The target was a helix-turn-helix domain-containing protein from Streptomycetaceae.

Target sequence: MAADAVRLIPRTLTLVLNDQGLSLRATAAGSGVNRQAIADLLAGRSWPDVATVARLAHFTGTNLWPDAIKIDRKRTH

Starting nanobody, numbered sequentially along the chain: EVQLQASGGGLVQAGGSLRLSCAASGRTDSIYAMAWFRQAPGKEREFVTAIRLSDGSTSYTDSVKGRFTISRDNAKNTVYLEMNSLKPEDTAVYYCATSLVVNLDDYDDGVAYQYWGQGTQVTVSS

Predicted structure:
């Protein structure tokens, strides 16, 4: 579950950004997430934290959580 | 999950030429741009050139325009850097990098690139 989020959230975020034509710069400006933090998440260099994923999900209007993680979200922060 | 291997560096006299290669492997279907950066001893890494793989469009830092050419071979997920009229100030480790993001308005900033090669040394003697 947590290990799958580390791999799947970066892939989903990449697809969402590309589908919406968003750059790292525009995403940082709109979401309030530091551009380096977005880059690290996309590259799998960092653990996705709930606040960061929530800000990105809010800005893009999408759900970034894997379906299996959606079930677990109610039991973890 | 993208691995990059840069090669083709070496020692060359000023005025000479080199061709660098950067071969990508792994999840190469997710690569939308590839770039070359360089780092001379004691200096910060700097942008050299980039190519967008979708349409072949290119960008160059001013100091290399007219001397360096980036090109691609999509069949092998490989980009090349043809370096002509080399100068001692071109001496550096050359790194290739990839971006997974299609809209790359910060193409000259290393933050925009997710995966990096180990680099290849270029030394230009006077």
């Amino acid at each position: 579950m947590a290990a799958d989020a580390v791999r799947l959230i970066p892939r989903t975020l990449t697809l969402v950004l590309n589908d919406q034509g968003l750059s790292l710069r525009a995403t940082a400006a709109g979401s309030g997430v530091n551009r380096q933090a977005i880059a690290d998440l996309l590259a799998g260099r960092s653990w996705p934290d709930v606040a960061t994923v929530a800000r990105l999900a809010h800005f893009t209007g999408t759900n970034l959580w894997p379906d299996a993680i959606k079930i677990d979200r109610k039991r973890t922060h | 999950e993208v691995q990059l291997q840069a090669s083709g560096g070496g020692l060359v006299q000023a005025g000479g030429s080199l061709r660098l290669s950067c071969a990508a492997s792994g999840r190469t279907d997710s690569i939308y741009a590839m770039a070359w950066f360089r780092q001379a001893p004691g200096k910060e890494r700097e942008f050299v050139t980039a190519i967008r793989l979708s349409d072949g469009s290119t960008s160059y830092t001013d100091s290399v325009k007219g001397r360096f050419t980036i090109s691609r071979d999509n069949a092998k997920n490989t980009v090349y850097l043809e370096m002509n009229s080399l100068k001692p100030e071109d001496t550096a480790v050359y790194y290739c990098a990839t971006s997974l993001v299609v809209n790359l308005d910060d193409y000259d900033d290393g933050v925009a690139y997710q995966y990096w090669g180990q680099g290849t040394q270029v030394t230009v003697s006077s």

All structures and binding outcomes here came from computation, and none was measured.

Trial 1 made the swap V111R in CDR3 of the starting nanobody, the first template, and predicted affinity decreased sharply. V111 had packed against target R35 and Q36 on a helix. The variant had no reliable pose, but a positive charge near target R35 may have been hard to accommodate in this version of the loop.

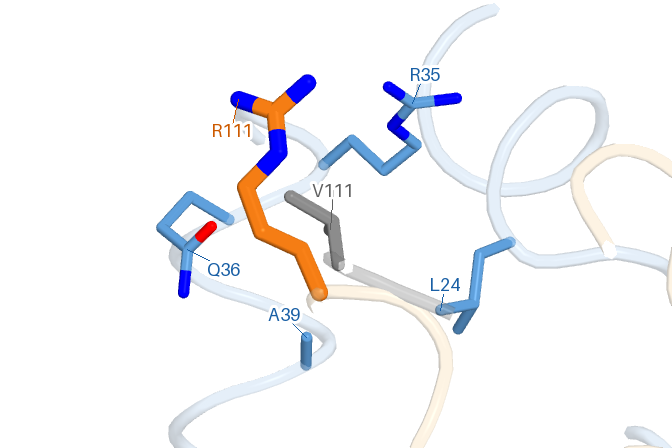
V111R near target R35 and Q36, with the old side chain gray, the new one orange and target residues blue. Here and below, any dashes link polar atoms that lie close in one sampled model; the discussion ignores those that don't recur across predictions.

Trial 2 combined D105Y+D106G+V111K+A112G, and the modelled interaction got much weaker. D105 had hydrogen-bonded to target S23 and formed a salt bridge with target R25, while D106 had paired with target R35. The complex could not be placed with confidence. Removing acids that faced arginines was a plausible cause, as was loosening CDR3 with glycines.

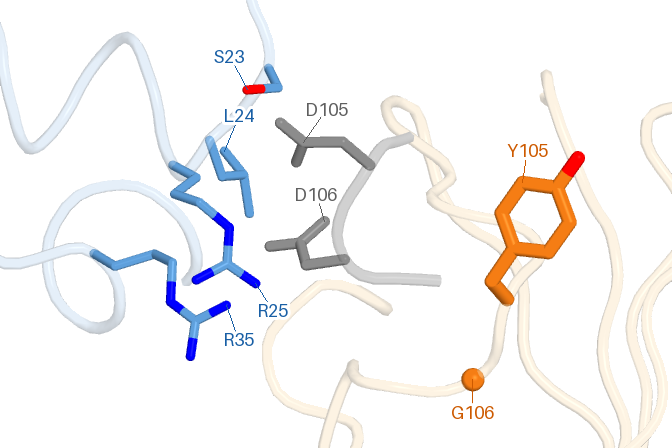
D105Y and D106G, laid onto the template's pose, near target S23, R25 and R35.

Trial 3 tested V111E, with a strongly negative predicted effect. Glutamate might have complemented target R35, yet no dependable pose emerged. Since both charges had now fared badly, this template seemed to rely on valine's compact packing against target R35 and Q36.

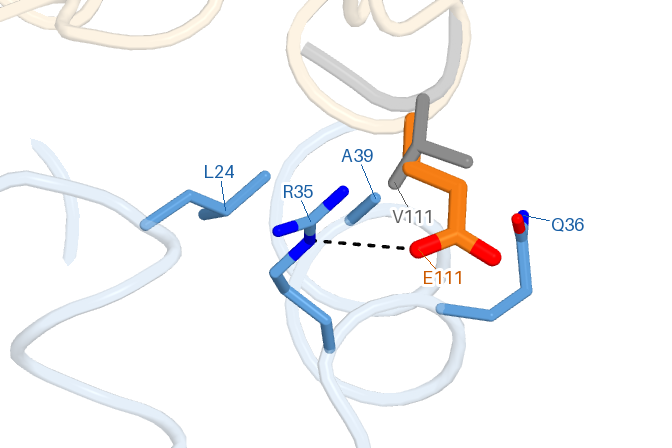
V111E beside target R35, Q36 and A39.

In trial 4, Y32F+L100Y+V101Y+Q114G decreased predicted affinity. Y32 in CDR1 had only grazed target N18, L100 had bonded to that residue through its backbone, and V101 had lain loosely by target L22, L24 and L42. Q114 had packed on target L42 and A43, with a backbone hydrogen bond to target R45. The new pose was uncertain, so crowding by the tyrosines and lost packing at 114 remained conjectures.

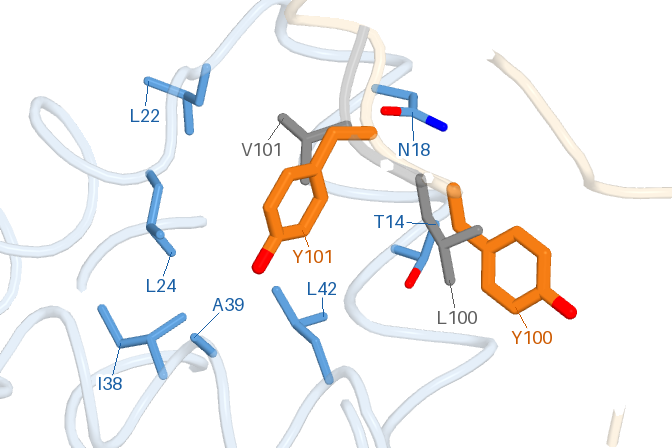
V101Y and L100Y near target N18, L22, L24 and L42.

Trial 5 introduced R27A+Y32N+L100Y+N103K, and the modelled interaction got weaker. A27 removed a like charge near target R11, and Y100 kept the backbone bond to target N18. N103 had hydrogen-bonded to the backbone of target G21 in a loop, whereas K103 bonded to target N18. Binder V102 lost its hold on that asparagine, and D105 lost its salt bridge to target R25. These losses apparently outweighed new contacts from binder V101 and D106.

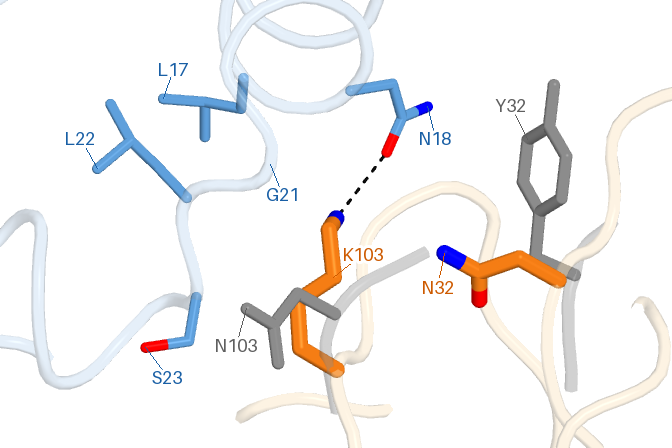
N103K and Y32N near target N18, G21, L22 and S23.

Trial 6 brought together V102A+D108Y+D109Y+V111R, and predicted affinity increased. A102 kept the backbone bond to target N18, while position 108 made no lasting contact before or after. Y109 packed on target R35 in place of the aspartate's salt bridge, and binder D106 gained a salt bridge to target R25. R111 packed on target Q36 and paired with target D40. Despite the nearby like charge, its backbone also bonded to target R45, as binder Q114 no longer did.

V111R alone had been harmful, so its value evidently depended on the accompanying swaps, though none could be credited separately. This variant became the template.

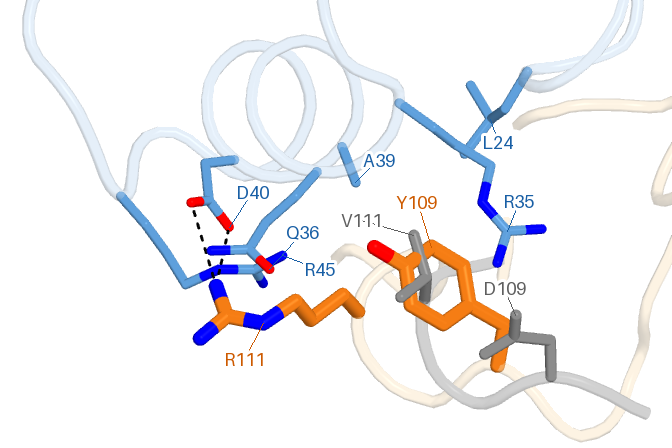
V111R and D109Y near target R35, Q36, D40 and R45.

Trial 7 made the single swap R111T, and the predicted effect was strongly negative. Threonine is short and uncharged, so it could not reproduce the salt bridge to target D40. No trustworthy pose remained, suggesting that the revised loop depended on arginine's reach and charge.

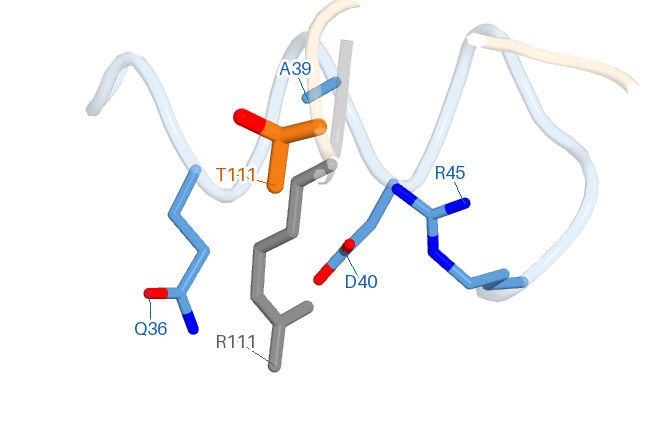
R111T, laid onto the template's pose, near target Q36, D40 and R45.

With Y32D+A102M+N103L+D106N in trial 8, predicted affinity fell steeply. Leucine could not supply N103's side-chain hydrogen bond to target G21, and asparagine lacked the charge that had paired D106 with target R25 and R35. Either loss could have mattered, as could the swaps near target N18, but the pose was too uncertain to tell.

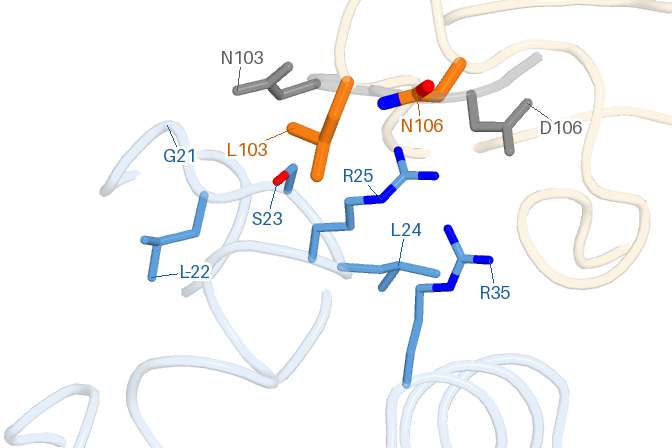
N103L and D106N, laid onto the template's pose, near target G21, S23, R25 and R35.

Trial 9 tried Y109R+A112R, and the modelled interaction got far weaker. Y109 had rested on target R35, and A112 had lightly touched target L24 and A39. There was no reliable pose to inspect, but the added positive charges were probably ill suited to a surface already bearing arginines.

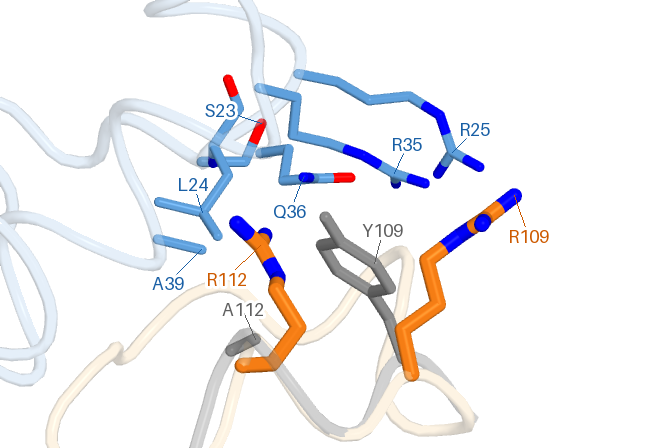
A112R and Y109R, laid onto the template's pose, near target L24, R25, R35 and A39.

For Y32Q+N103I+D105T+Q114I in trial 10, the predicted effect was strongly negative. N103 and D105 had hydrogen-bonded to target G21 and S23, and Q114 had packed on target L42 and A43. The variant's placement was unresolved. Branched side chains at 103 and 105 may have matched the polar groups of the target loop poorly.

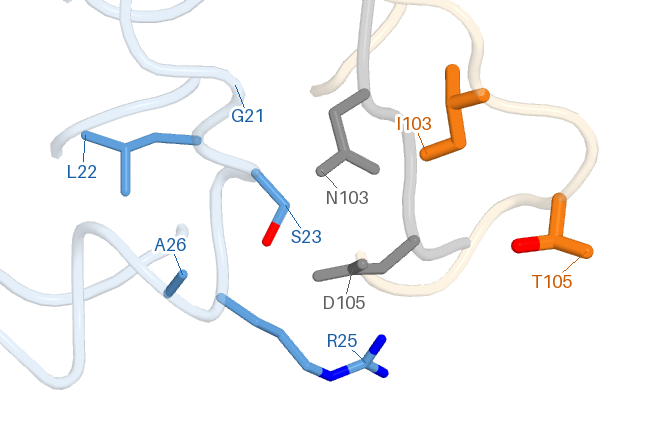
N103I and D105T, laid onto the template's pose, near target G21, S23 and R25.

Trial 11 combined D105Y+Y109N+R111N+Y113N and greatly decreased predicted affinity. It replaced the side chains that had bonded to target S23, packed on target R35 and paired with target D40, along with Y113, which had only brushed target A43 and R45. With so much changed and no credible pose, the loss could not be assigned to one swap.

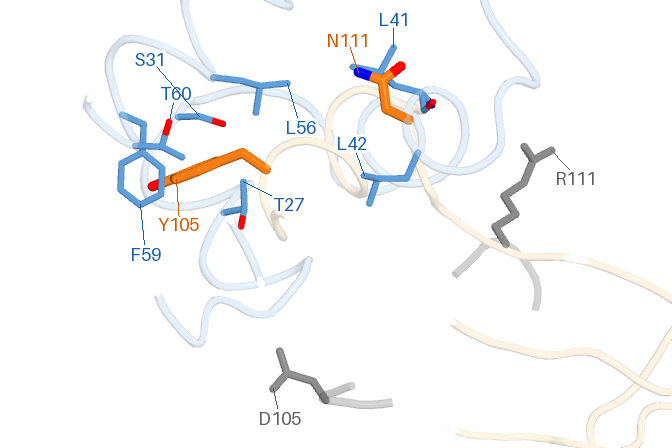
D105Y and R111N, laid onto the template's pose, with target T27, S31, L41, L42 and F59.

Trial 12 tested V101I, and the modelled interaction got stronger. Valine had only skimmed target N18, L22 and L42, whereas isoleucine packed on target L42. Binder A102 also gained packing on target N18, and Y109 on target L24, although N103 lost its packing on target L22. The extra carbon probably filled a small hydrophobic gap. The swap was carried into the template.

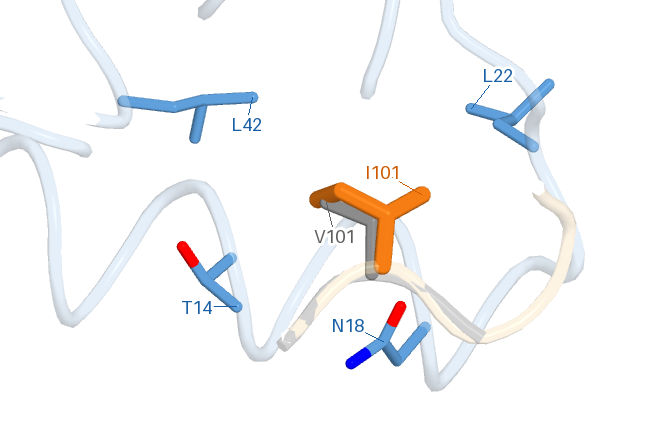
V101I among target T14, N18, L22 and L42.

In trial 13, A33T+D55S increased predicted affinity. Neither position, in CDR1 and CDR2 respectively, touched the target consistently before or after, so direct contacts did not explain the gain. Binder I101 now packed on target L24 as well, which hinted at an indirect effect on the seating of CDR3. Both swaps joined the template.

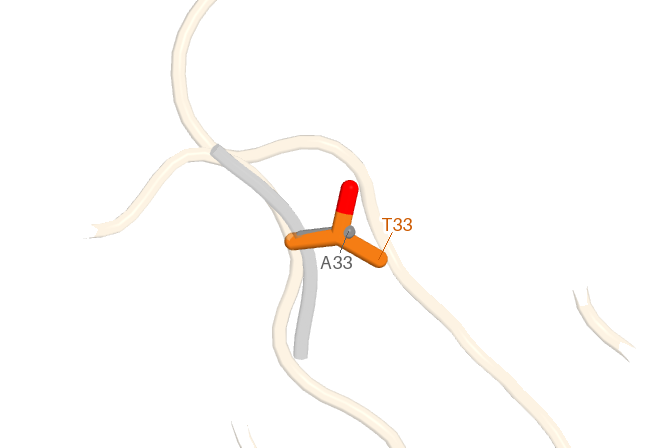
A33T, with no target residue close enough to be drawn.

Trial 14 made the swap Y109R alone, and the predicted effect was negative. Tyrosine had packed on target L24 and R35, while arginine brought a like charge close to the latter. Binder I101 lost its packing on target L24, and D105 lost a hydrogen bond to the backbone of target R25. A new salt bridge between binder E1 and target R11 did not make up the difference. Repulsion and the loss of the aromatic surface probably both contributed.

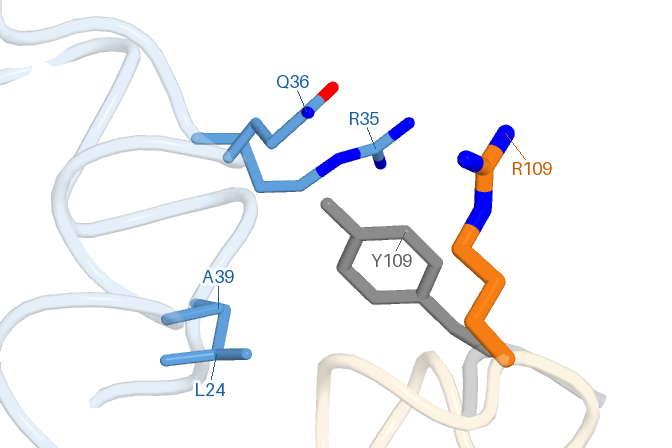
Y109R near target L24, R35, Q36 and A39.

Trial 15 restored starting residues with I101V+A102V+Y109D+R111V, and predicted affinity decreased substantially. D109 regained its salt bridge to target R35 but did not pack on target L24. V111 returned to target R35 and Q36, giving up the bonds to target D40 and R45, and V101 no longer packed on target L42. The hydrophobic packing and the link to target D40 together seemed worth more than the recovered contacts.

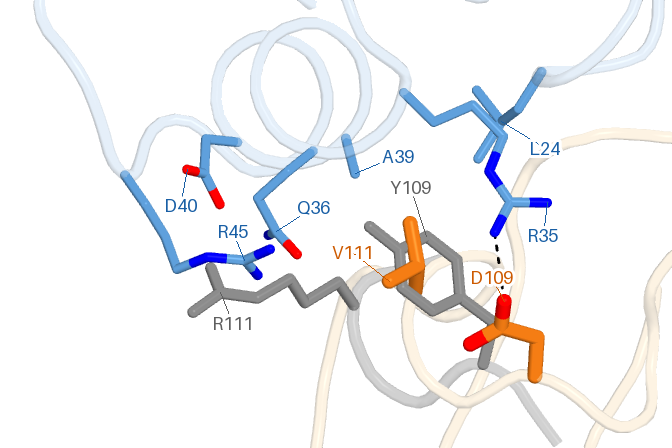
R111V and Y109D near target L24, R35, D40 and R45.

Trial 16 paired D106L+Y109F, and the modelled interaction got much weaker. F109 preserved the packing on target L24 and R35 and extended it to target Q36. L106, however, scarcely reached target R25 and R35, with which aspartate had formed salt bridges, and binder D105 lost its bond to the backbone of target R25. The missing charge at 106 was the likelier cause, though the tyrosine hydroxyl was not tested separately.

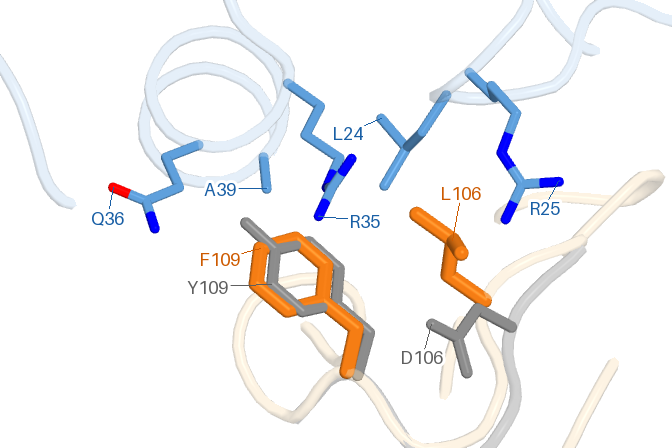
Y109F and D106L near target L24, R25, R35 and Q36.

Trial 17 introduced L100F+A102L+Y109N+R111F, with a large negative predicted effect. F100 and L102 kept their backbone bonds to target N18, which need no particular side chain. N109 made only glancing contact with target R25 and R35. F111 packed on target R35, Q36 and A39 but could not pair with target D40. With binder I101 also off target L24, the added packing and a new hydrogen bond from Y108 to target R25 apparently fell short.

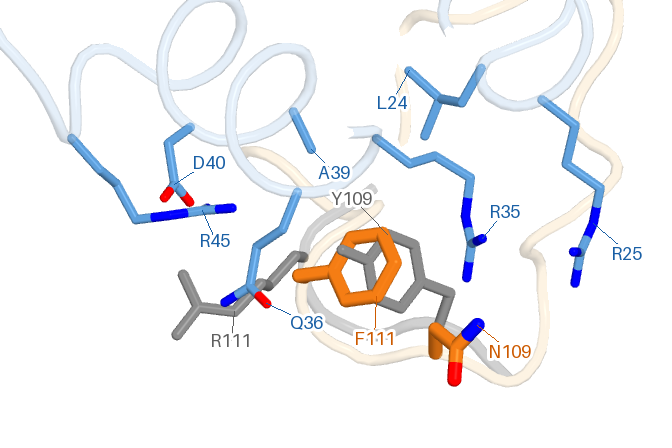
R111F and Y109N near target R25, R35, Q36 and D40.

Trial 18 tested I101L, and predicted affinity was essentially unchanged. Leucine packed on target L24 and L42 as isoleucine had, and binder N103 regained packing on target L22. Hydrophobic size appeared to matter more here than branching. The template kept I101.

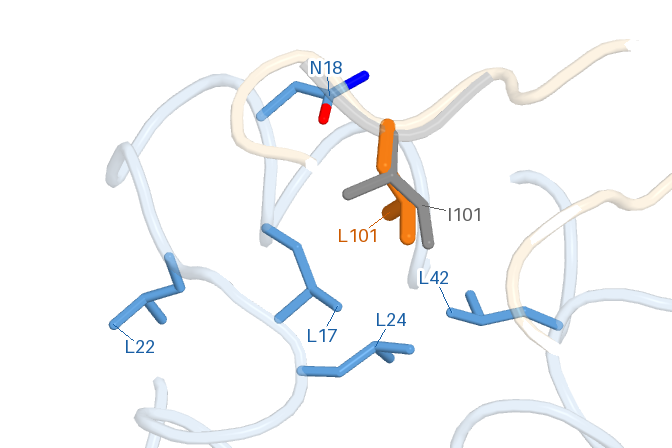
I101L near target N18, L22, L24 and L42.

The best design was the template from trial 13, carrying A33T+D55S+V101I+V102A+D108Y+D109Y+V111R. Its modelled interaction was far stronger than that of the starting nanobody, and its interface was predicted with confidence.

Final sequence: EVQLQASGGGLVQAGGSLRLSCAASGRTDSIYTMAWFRQAPGKEREFVTAIRLSSGSTSYTDSVKGRFTISRDNAKNTVYLEMNSLKPEDTAVYYCATSLIANLDDYYYGRAYQYWGQGTQVTVSS

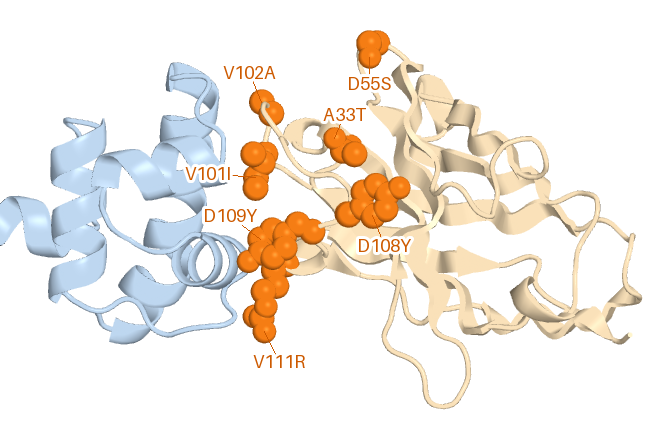
The whole final complex, with the target pale blue, the binder pale orange and side chains that differ from the start as orange spheres.

Overall, the predictions favored an interface carried by CDR3. They favored isoleucine or leucine at binder 101 against target L24 and L42, an aromatic ring at 109 against target L24 and R35, and arginine at 111 reaching target D40, though that arginine helped only alongside the other swaps of trial 6. Binder 100 and 102 held target N18 largely through their backbones, and Q114 rested on target A43. The favored designs also kept N103 for the backbone of target G21, D105 for target S23 and R25, and D106 for target R25 and R35, although these were only ever replaced in combinations. The predictions argued against positive charge at 109, against giving up R111 once it was paired, and against trading the polar residues at 103, 105 and 106 for hydrophobic bulk.